Biochemist: The target is a DUF4926 domain-containing protein from Cyanobacteriota: MSRVSDRPQTAVPSACHIQLAEVMELNDPNQAWQVRSGTVVLCRIVDGVQQCFFTAHAGEVIFGVPTQDSELVAIAIEPATITAIS

The starting nanobody, numbered sequentially along its chain, is: EVQLVESGGGLVQPGGSLRLSCAASGFKFFHSGMSWVRQAPGKGLEWIGRIFSRSSAEYNPSLKSLVTISRDNSKNTLYLQMNSLRAEDTATYYCAKREFTYDLDTGELTATDYWGQGTTVTVSS

This is the structural model for those sequences.
């Protein structure tokens, strides 16, 4: 089946299921997520050093804040479902 | 285990176009940002750009007019479209990703960089 969209790869699942200990990248500055169930921890990695700074529960919104020398990730500390916010 | 396999390289004349592919497996492709990097003979690595999980992309400013990065999440495939190719674009092209692993027992988050074997593009008249 040929791709007919004029914007490549715009079909993105609205919900993501994150298993225990699974890591999800939050580096896209244009994407926010809402936690629907479970619990995720937000961590920043700077030069290989992690700094976990927030725990998000159901109902809370998480988003990426791009920085030049860091990564931002969400880690499921219990199985979680998050949904994209447009 | 993370696997990245580039393809689509070859010989092309100046002014030509080429689309490279990177087949990915061993991870949830949708959750991951992906990058393209190249290395010209005798030169260091040059970052081309990255595409985020939602398909927005960020580019090396010096290459932005020449390349487009896209992804097909249903096929676990990353693409690099190159246009108006020049002799200086001769290089080995790699796709890459950083994989994060969390240890529940120690609380340690570890990053590992994965690269494909590369695909060679030669631009020659």
């Amino acid at each position: 089946m040929s791709r007919v969209s004029d914007r490549p790869q715009t079909a993105v699942p609205s919900a993501c299921h994150i298993q225990l200990a699974e890591v999800m990248e939050l580096n896209d500055p244009n994407q926010a997520w809402q936690v629907r169930s479970g619990t995720v921890v937000l961590c920043r990695i700077v030069d290989g050093v992690q700094q976990c700074f927030f725990t998000a529960h159901a109902g809370e919104v998480i988003f990426g804040v791009p920085t030049q020398d860091s990564e931002l990730v969400a880690i499921a500390i219990e199985p979680a479902t998050i949904t994209a916010i447009s | 285990e993370v696997q990245l396999v580039e393809s689509g390289g070859g010989l092309v004349q100046p002014g030509g176009s080429l689309r490279l592919s990177c087949a990915a497996s061993g991870f949830k492709f949708f959750h991951s940002g992906m990058s393209w990097v190249r290395q010209a003979p005798g030169k260091g690595l040059e970052w081309i750009g990255r595409i985020f999980s939602r398909s927005s992309a960020e580019y090396n400013p010096s290459l932005k007019s020449l390349v487009t990065i896209s992804r097909d999440n249903s096929k676990n495939t990353l693409y690099l479209q190159m246009n108006s190719l020049r002799a200086e674009d001769t290089a080995t092209y790699y796709c890459a990703k950083r994989e994060f692993t969390y240890d529940l027992d120690t609380g340690e988050l570890t990053a590992t960089d994965y690269w494909g074997q590369g695909t060679t593009v030669t631009v020659s008249s």

Structural biologist: Every structure and outcome here comes from computational prediction of the interface, with nothing measured.

Biochemist: What do H31Y, G33F, R98N and L104Y do to the nanobody?

Structural biologist: They make it a far poorer predicted binder, so the starting design remains the incumbent. Originally, binder His31 contacts target Cys16, Gly33's backbone hydrogen-bonds to target Glu25, Arg98 pairs with target Glu71, and Leu104 rests against target Leu20 and Ala21. The variant cannot be placed reliably, leaving the cause uncertain.

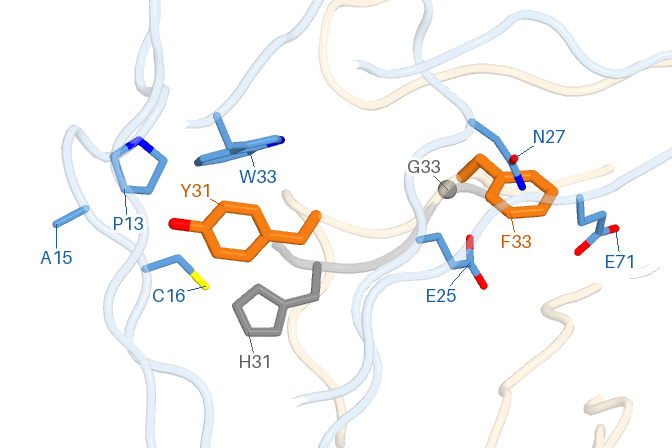
H31Y and G33F near target Cys16 and Glu25, with old side chains gray, new ones orange and target residues blue. The close-ups each come from a single predicted structure, whose polar contacts are dashed; the text follows the consensus of the predictions, so the two can differ.

Biochemist: What about R54G in CDR2 and E108I in CDR3?

Structural biologist: Predicted binding is stronger, and this becomes the incumbent. Binder position 54 trades its contacts with target Gln31 for a backbone hydrogen bond to target Asp28, perhaps helped by glycine's flexibility. Position 108 only grazes target Gln50 either way. Binder His31 gains a backbone pairing with target Glu25, and binder Arg50 replaces Arg98 opposite target Glu71.

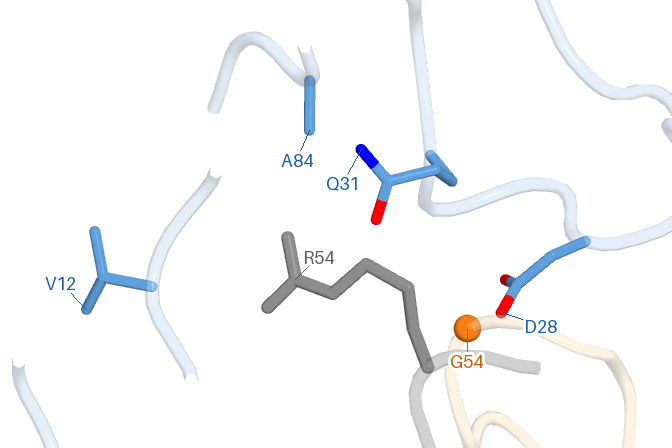
R54G beside target Asp28 and Gln31.

Biochemist: And adding K28T, H31L, F52Q and F100Y?

Structural biologist: Together they are predicted to boost binding, and all carry forward. Binder Thr28 hydrogen-bonds to target Glu22, replacing lysine's salt bridge. Leu31 keeps target Glu22, Met24 and Glu25 but leaves Cys16; Gln52 loses target Pro29; and Tyr100 keeps the ring's contacts except target Glu71. These mostly reduced contacts don't explain the gain.

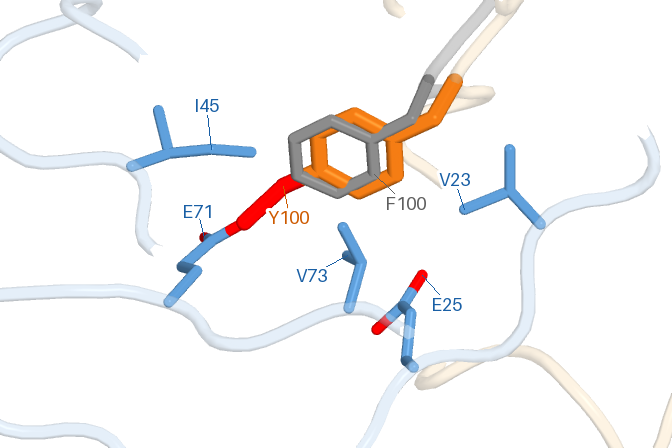
F100Y among target Val23, Glu25, Ile45, Glu71 and Val73.

Biochemist: How do L31F, Q52D, S53Y and G54Q fare?

Structural biologist: The design is a poorer predicted binder than the incumbent. Binder Phe31 adds target Cys16 and Ile18, and Tyr53 reaches target Met24. However, binder positions 54 to 56 lose their backbone hydrogen bonds to target Asp28, while Asp52 brings a like charge near it. That probably outweighs the added packing.

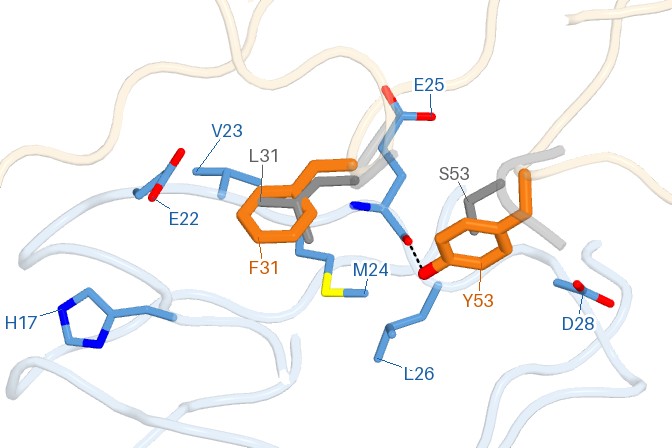
L31F and S53Y near target Glu22, Met24 and Asp28.

Biochemist: What happens with R50H, Q52N, G54N and L104W?

Structural biologist: Predicted binding is much weaker, with no dependable model of the complex. In the incumbent, Arg50 pairs with target Glu71, Gln52 and Gly54 engage target Asp28, and Leu104 meets target Leu20 and Ala21. Histidine, mostly neutral, could forfeit the salt bridge, but no mutation can be singled out.

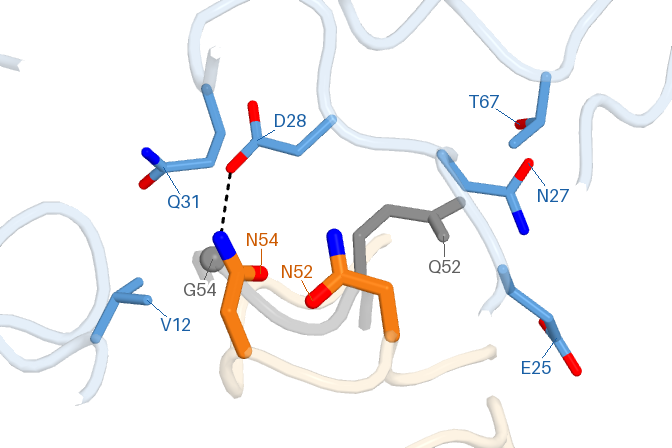
G54N and Q52N near target Asn27, Asp28 and Gln31.

Biochemist: And G54Y, S56H, E58N and G107Y?

Structural biologist: They are predicted to diminish binding. Binder Tyr54 finds target Val12, Gln31 and Trp33, but CDR2 gives up its hydrogen bonds to target Asp28 and Asn30, apparently a poor exchange. Binder position 58 still has no persistent partner, and Tyr107 preserves the backbone bond to target Gln50.

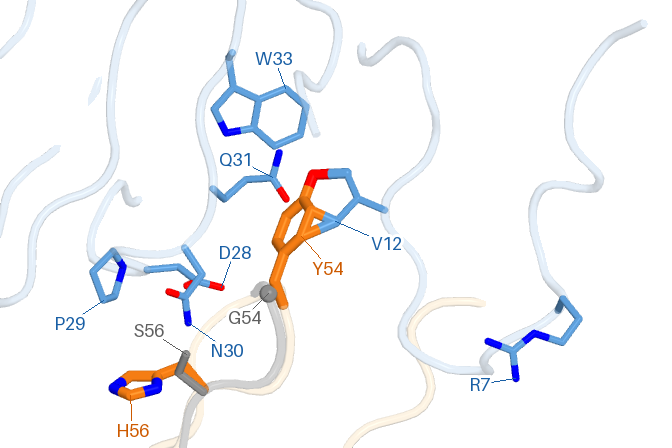
G54Y and S56H around target Asp28, Asn30, Gln31 and Trp33.

Biochemist: What about S32M with Y102N?

Structural biologist: That is a much poorer predicted binder. Binder Met32 lies against target Val23 and Glu25, losing serine's hydrogen bond to the latter. Asn102 merely brushes target Ile75, where tyrosine packs, and binder Leu109 loses that residue too. Uncovering this hydrophobic spot may be costly, as may losing binder Arg50's salt bridge.

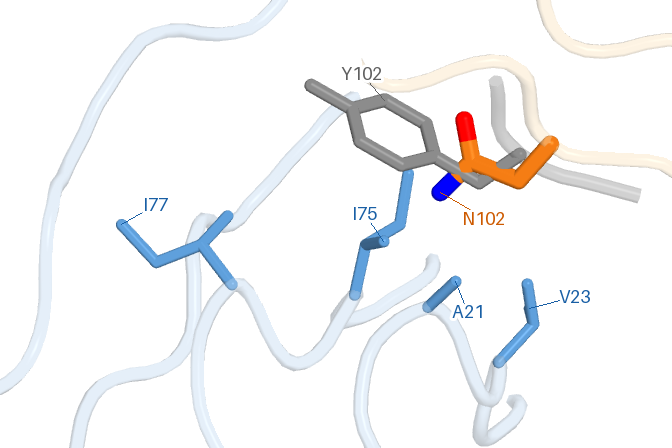
Y102N beside target Ala21, Ile75 and Ile77.

Biochemist: How about T28I, R50L, L104I and L109D?

Structural biologist: These are predicted to diminish binding sharply, and the new contacts are unresolved. Nonpolar side chains cannot reproduce binder Thr28's hydrogen bond to target Glu22 or Arg50's salt bridge. Ile104 reshapes the side chain facing target Leu20, and Asp109 would put charge where leucine covers target Ile45 and Ile75.

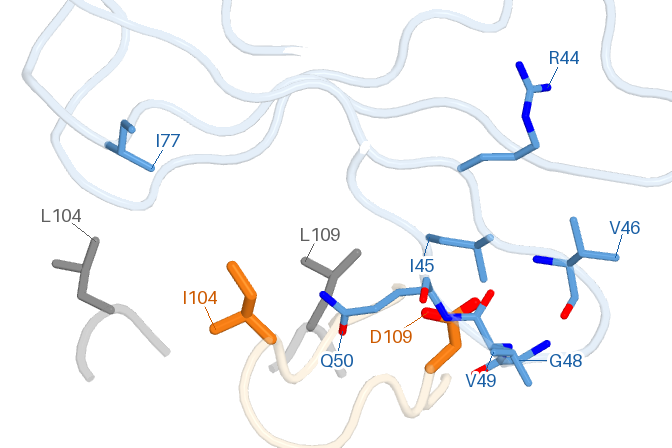
L109D and L104I laid onto the earlier design's pose, with target Ile45, Gln50 and Ile77.

Biochemist: What comes of T28R, R50P, Y102H and I108L?

Structural biologist: Far weaker predicted binding, without a trustworthy placement. The mutations alter the binder's partners for target Glu22, Glu71 and Ile75, plus a glancing contact with Gln50. Proline removes a positive charge and might also distort the backbone at the base of CDR2.

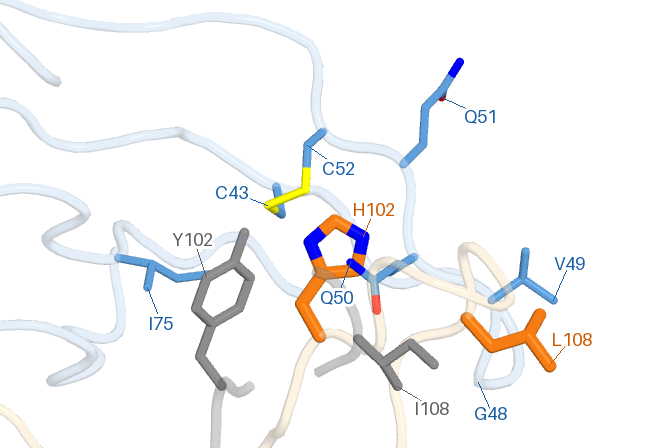
Y102H and I108L overlaid on the earlier design's pose, with target Gln50 and Ile75.

Biochemist: And G33L with Y102N?

Structural biologist: The pair gives a far poorer predicted binder whose orientation is uncertain. Leucine may crowd the spot where binder Gly33's backbone bonds to target Glu25, while the small, polar Asn102 lacks tyrosine's ring for covering target Ile75.

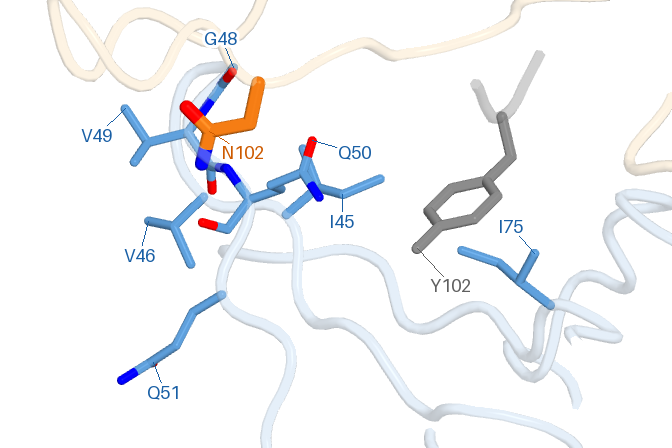
Y102N superimposed on the earlier design's pose, with target Ile45, Gln50 and Ile75.

Biochemist: What do Y102F and L109H do?

Structural biologist: Predicted binding is much weaker, and no reliable complex emerges. Binder Phe102 keeps a ring but drops the hydroxyl, and His109 is more polar than the leucine lying on target Ile45 and Ile75. The latter seems the likelier problem, though either could contribute.

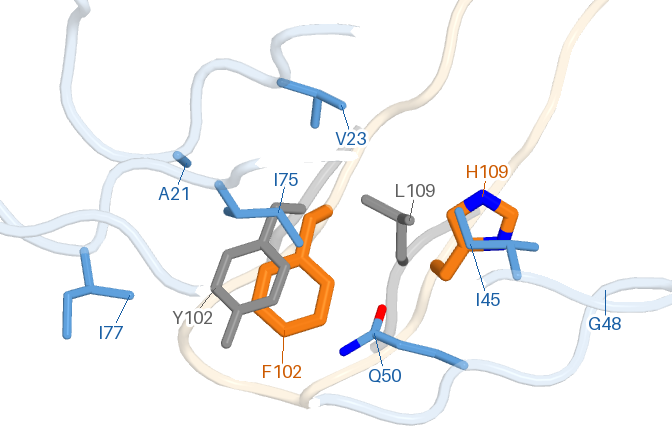
L109H and Y102F near target Ile45, Gln50 and Ile75.

Biochemist: How do T28H, F30P, Q52L and S56T compare with the incumbent?

Structural biologist: They are predicted to diminish binding. Binder His28 keeps a hydrogen bond to target Glu22 and adds one to target His17's backbone, while Leu52 and Thr56 preserve their predecessors' contacts. The cost may lie in CDR1, where Pro30 loses phenylalanine's contacts with target Val12 and Cys16, and Ser32 releases target Glu25.

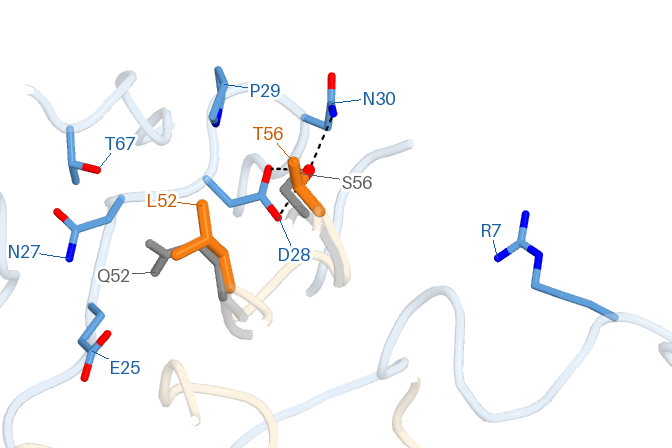
S56T and Q52L beside target Asn27, Asp28 and Asn30.

Biochemist: What about S53F and Y102M?

Structural biologist: The result is a much poorer predicted binder, with no credible arrangement to inspect. Binder Ser53 only skims target Val12, Glu25 and Asp28, so phenylalanine might force the loop to shift. Met102 stays hydrophobic but removes the ring that meets target Ile75.

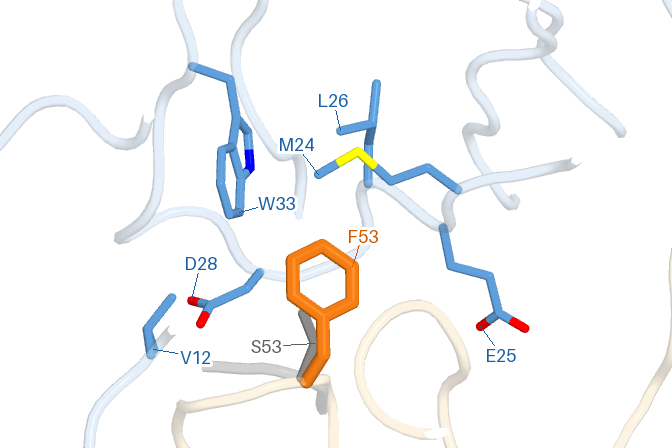
S53F near target Val12, Glu25 and Asp28.

Biochemist: And T28I with Y100F?

Structural biologist: Predicted binding is weaker. Binder Ile28 touches target Cys16 instead of hydrogen-bonding to Glu22, and Ser32 loses its bond to target Glu25. Phe100 retains tyrosine's packing and adds target Glu71, so the lost CDR1 hydrogen bonds are a plausible cause.

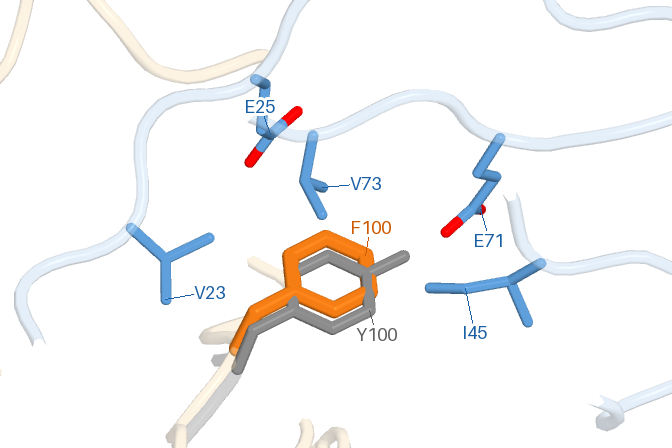
Y100F among target Val23, Ile45, Glu71 and Val73.

Biochemist: What is the effect of F30W and G54S?

Structural biologist: Predicted binding is essentially unchanged, and the incumbent stays. Binder Trp30 keeps target Cys16 while exchanging Val12 and Pro13 for Met24. Ser54 touches and hydrogen-bonds to target Asp28, possibly offsetting the backbone bonds that the loop loses there.

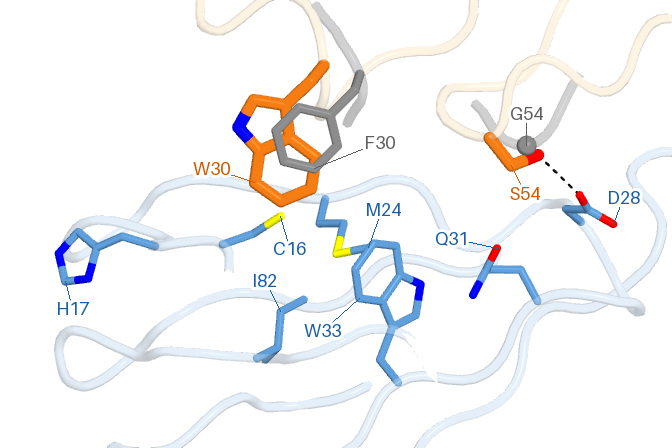
F30W and G54S with target Cys16, Met24 and Asp28.

Biochemist: How about S53R and S55G?

Structural biologist: They are predicted to diminish binding greatly. Binder Arg53 reaches target Met24 and Trp33, but positions 54 and 55 lose their backbone bonds to target Asp28, and Ser32 loses target Glu25. Binder Arg98 takes over target Glu71 from Arg50. Accommodating the long Arg53 may displace CDR2.

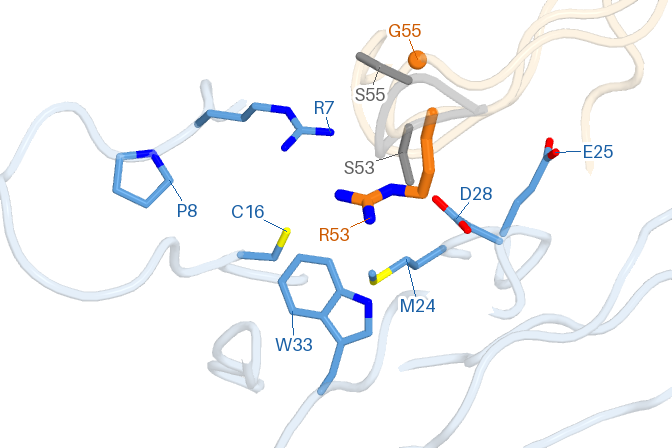
S53R and S55G near target Met24, Asp28 and Trp33.

Biochemist: And S32H, Q52L, S53T and S55G?

Structural biologist: This design is a better predicted binder and becomes the incumbent. Binder His32 keeps the hydrogen bond to target Glu25 and adds one to target Val23's backbone. Thr53 gains a bond to target Gln31, and Leu52 still rests on target Asn27 and Asp28. Target Glu71 pairs with binder Arg98 instead of Arg50. The new bonds may outweigh the backbone bonds to target Asp28 lost at binder positions 55 and 56.

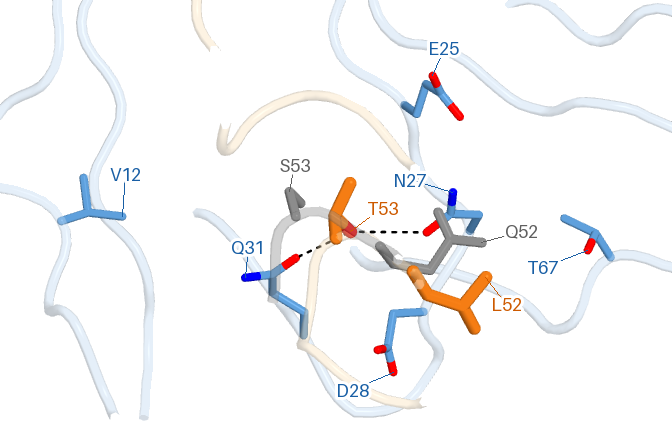
S53T and Q52L beside target Asn27, Asp28 and Gln31.

Biochemist: Which design is best overall?

Structural biologist: That one, a far better predicted binder than the start, with a confidently modelled interface. It carries K28T, H31L, S32H, F52L, S53T, R54G, S55G, F100Y and E108I: EVQLVESGGGLVQPGGSLRLSCAASGFTFFLHGMSWVRQAPGKGLEWIGRILTGGSAEYNPSLKSLVTISRDNSKNTLYLQMNSLRAEDTATYYCAKREYTYDLDTGILTATDYWGQGTTVTVSS

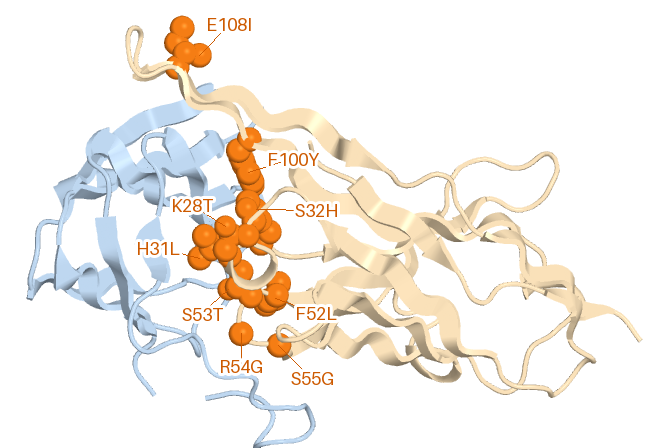
The whole final complex, with the target pale blue, the binder pale orange and side chains differing from the start as orange spheres.

Biochemist: So what does this target want from a binder?

Structural biologist: In CDR1, the predictions favor hydrogen bonding along the target's Glu22 to Glu25 strand, through the polar Thr28 and His32 and the backbones of Leu31 and Gly33. Hydrophobic side chains at binder positions 30 and 31 cover target Val12, Cys16, Ile18 and Met24. In CDR2, they favor small residues at 53 and 54 that bond to target Asp28 and Gln31.

In CDR3, they favor rings and leucines on the target's hydrophobic surface: binder Tyr100 on Val23 and Val73, Tyr102 on Ile75 and Ile77, Leu104 on Leu20 and Ala21, and Leu109 on Ile45 and Ile75, plus an arginine to pair with target Glu71.

They disfavor bulk at binder positions 33, 53 and 54, negative charge beside target Asp28, and replacing binder Arg50, Tyr102, Leu104 or Leu109. Because every design combines mutations, each of these preferences is an inference.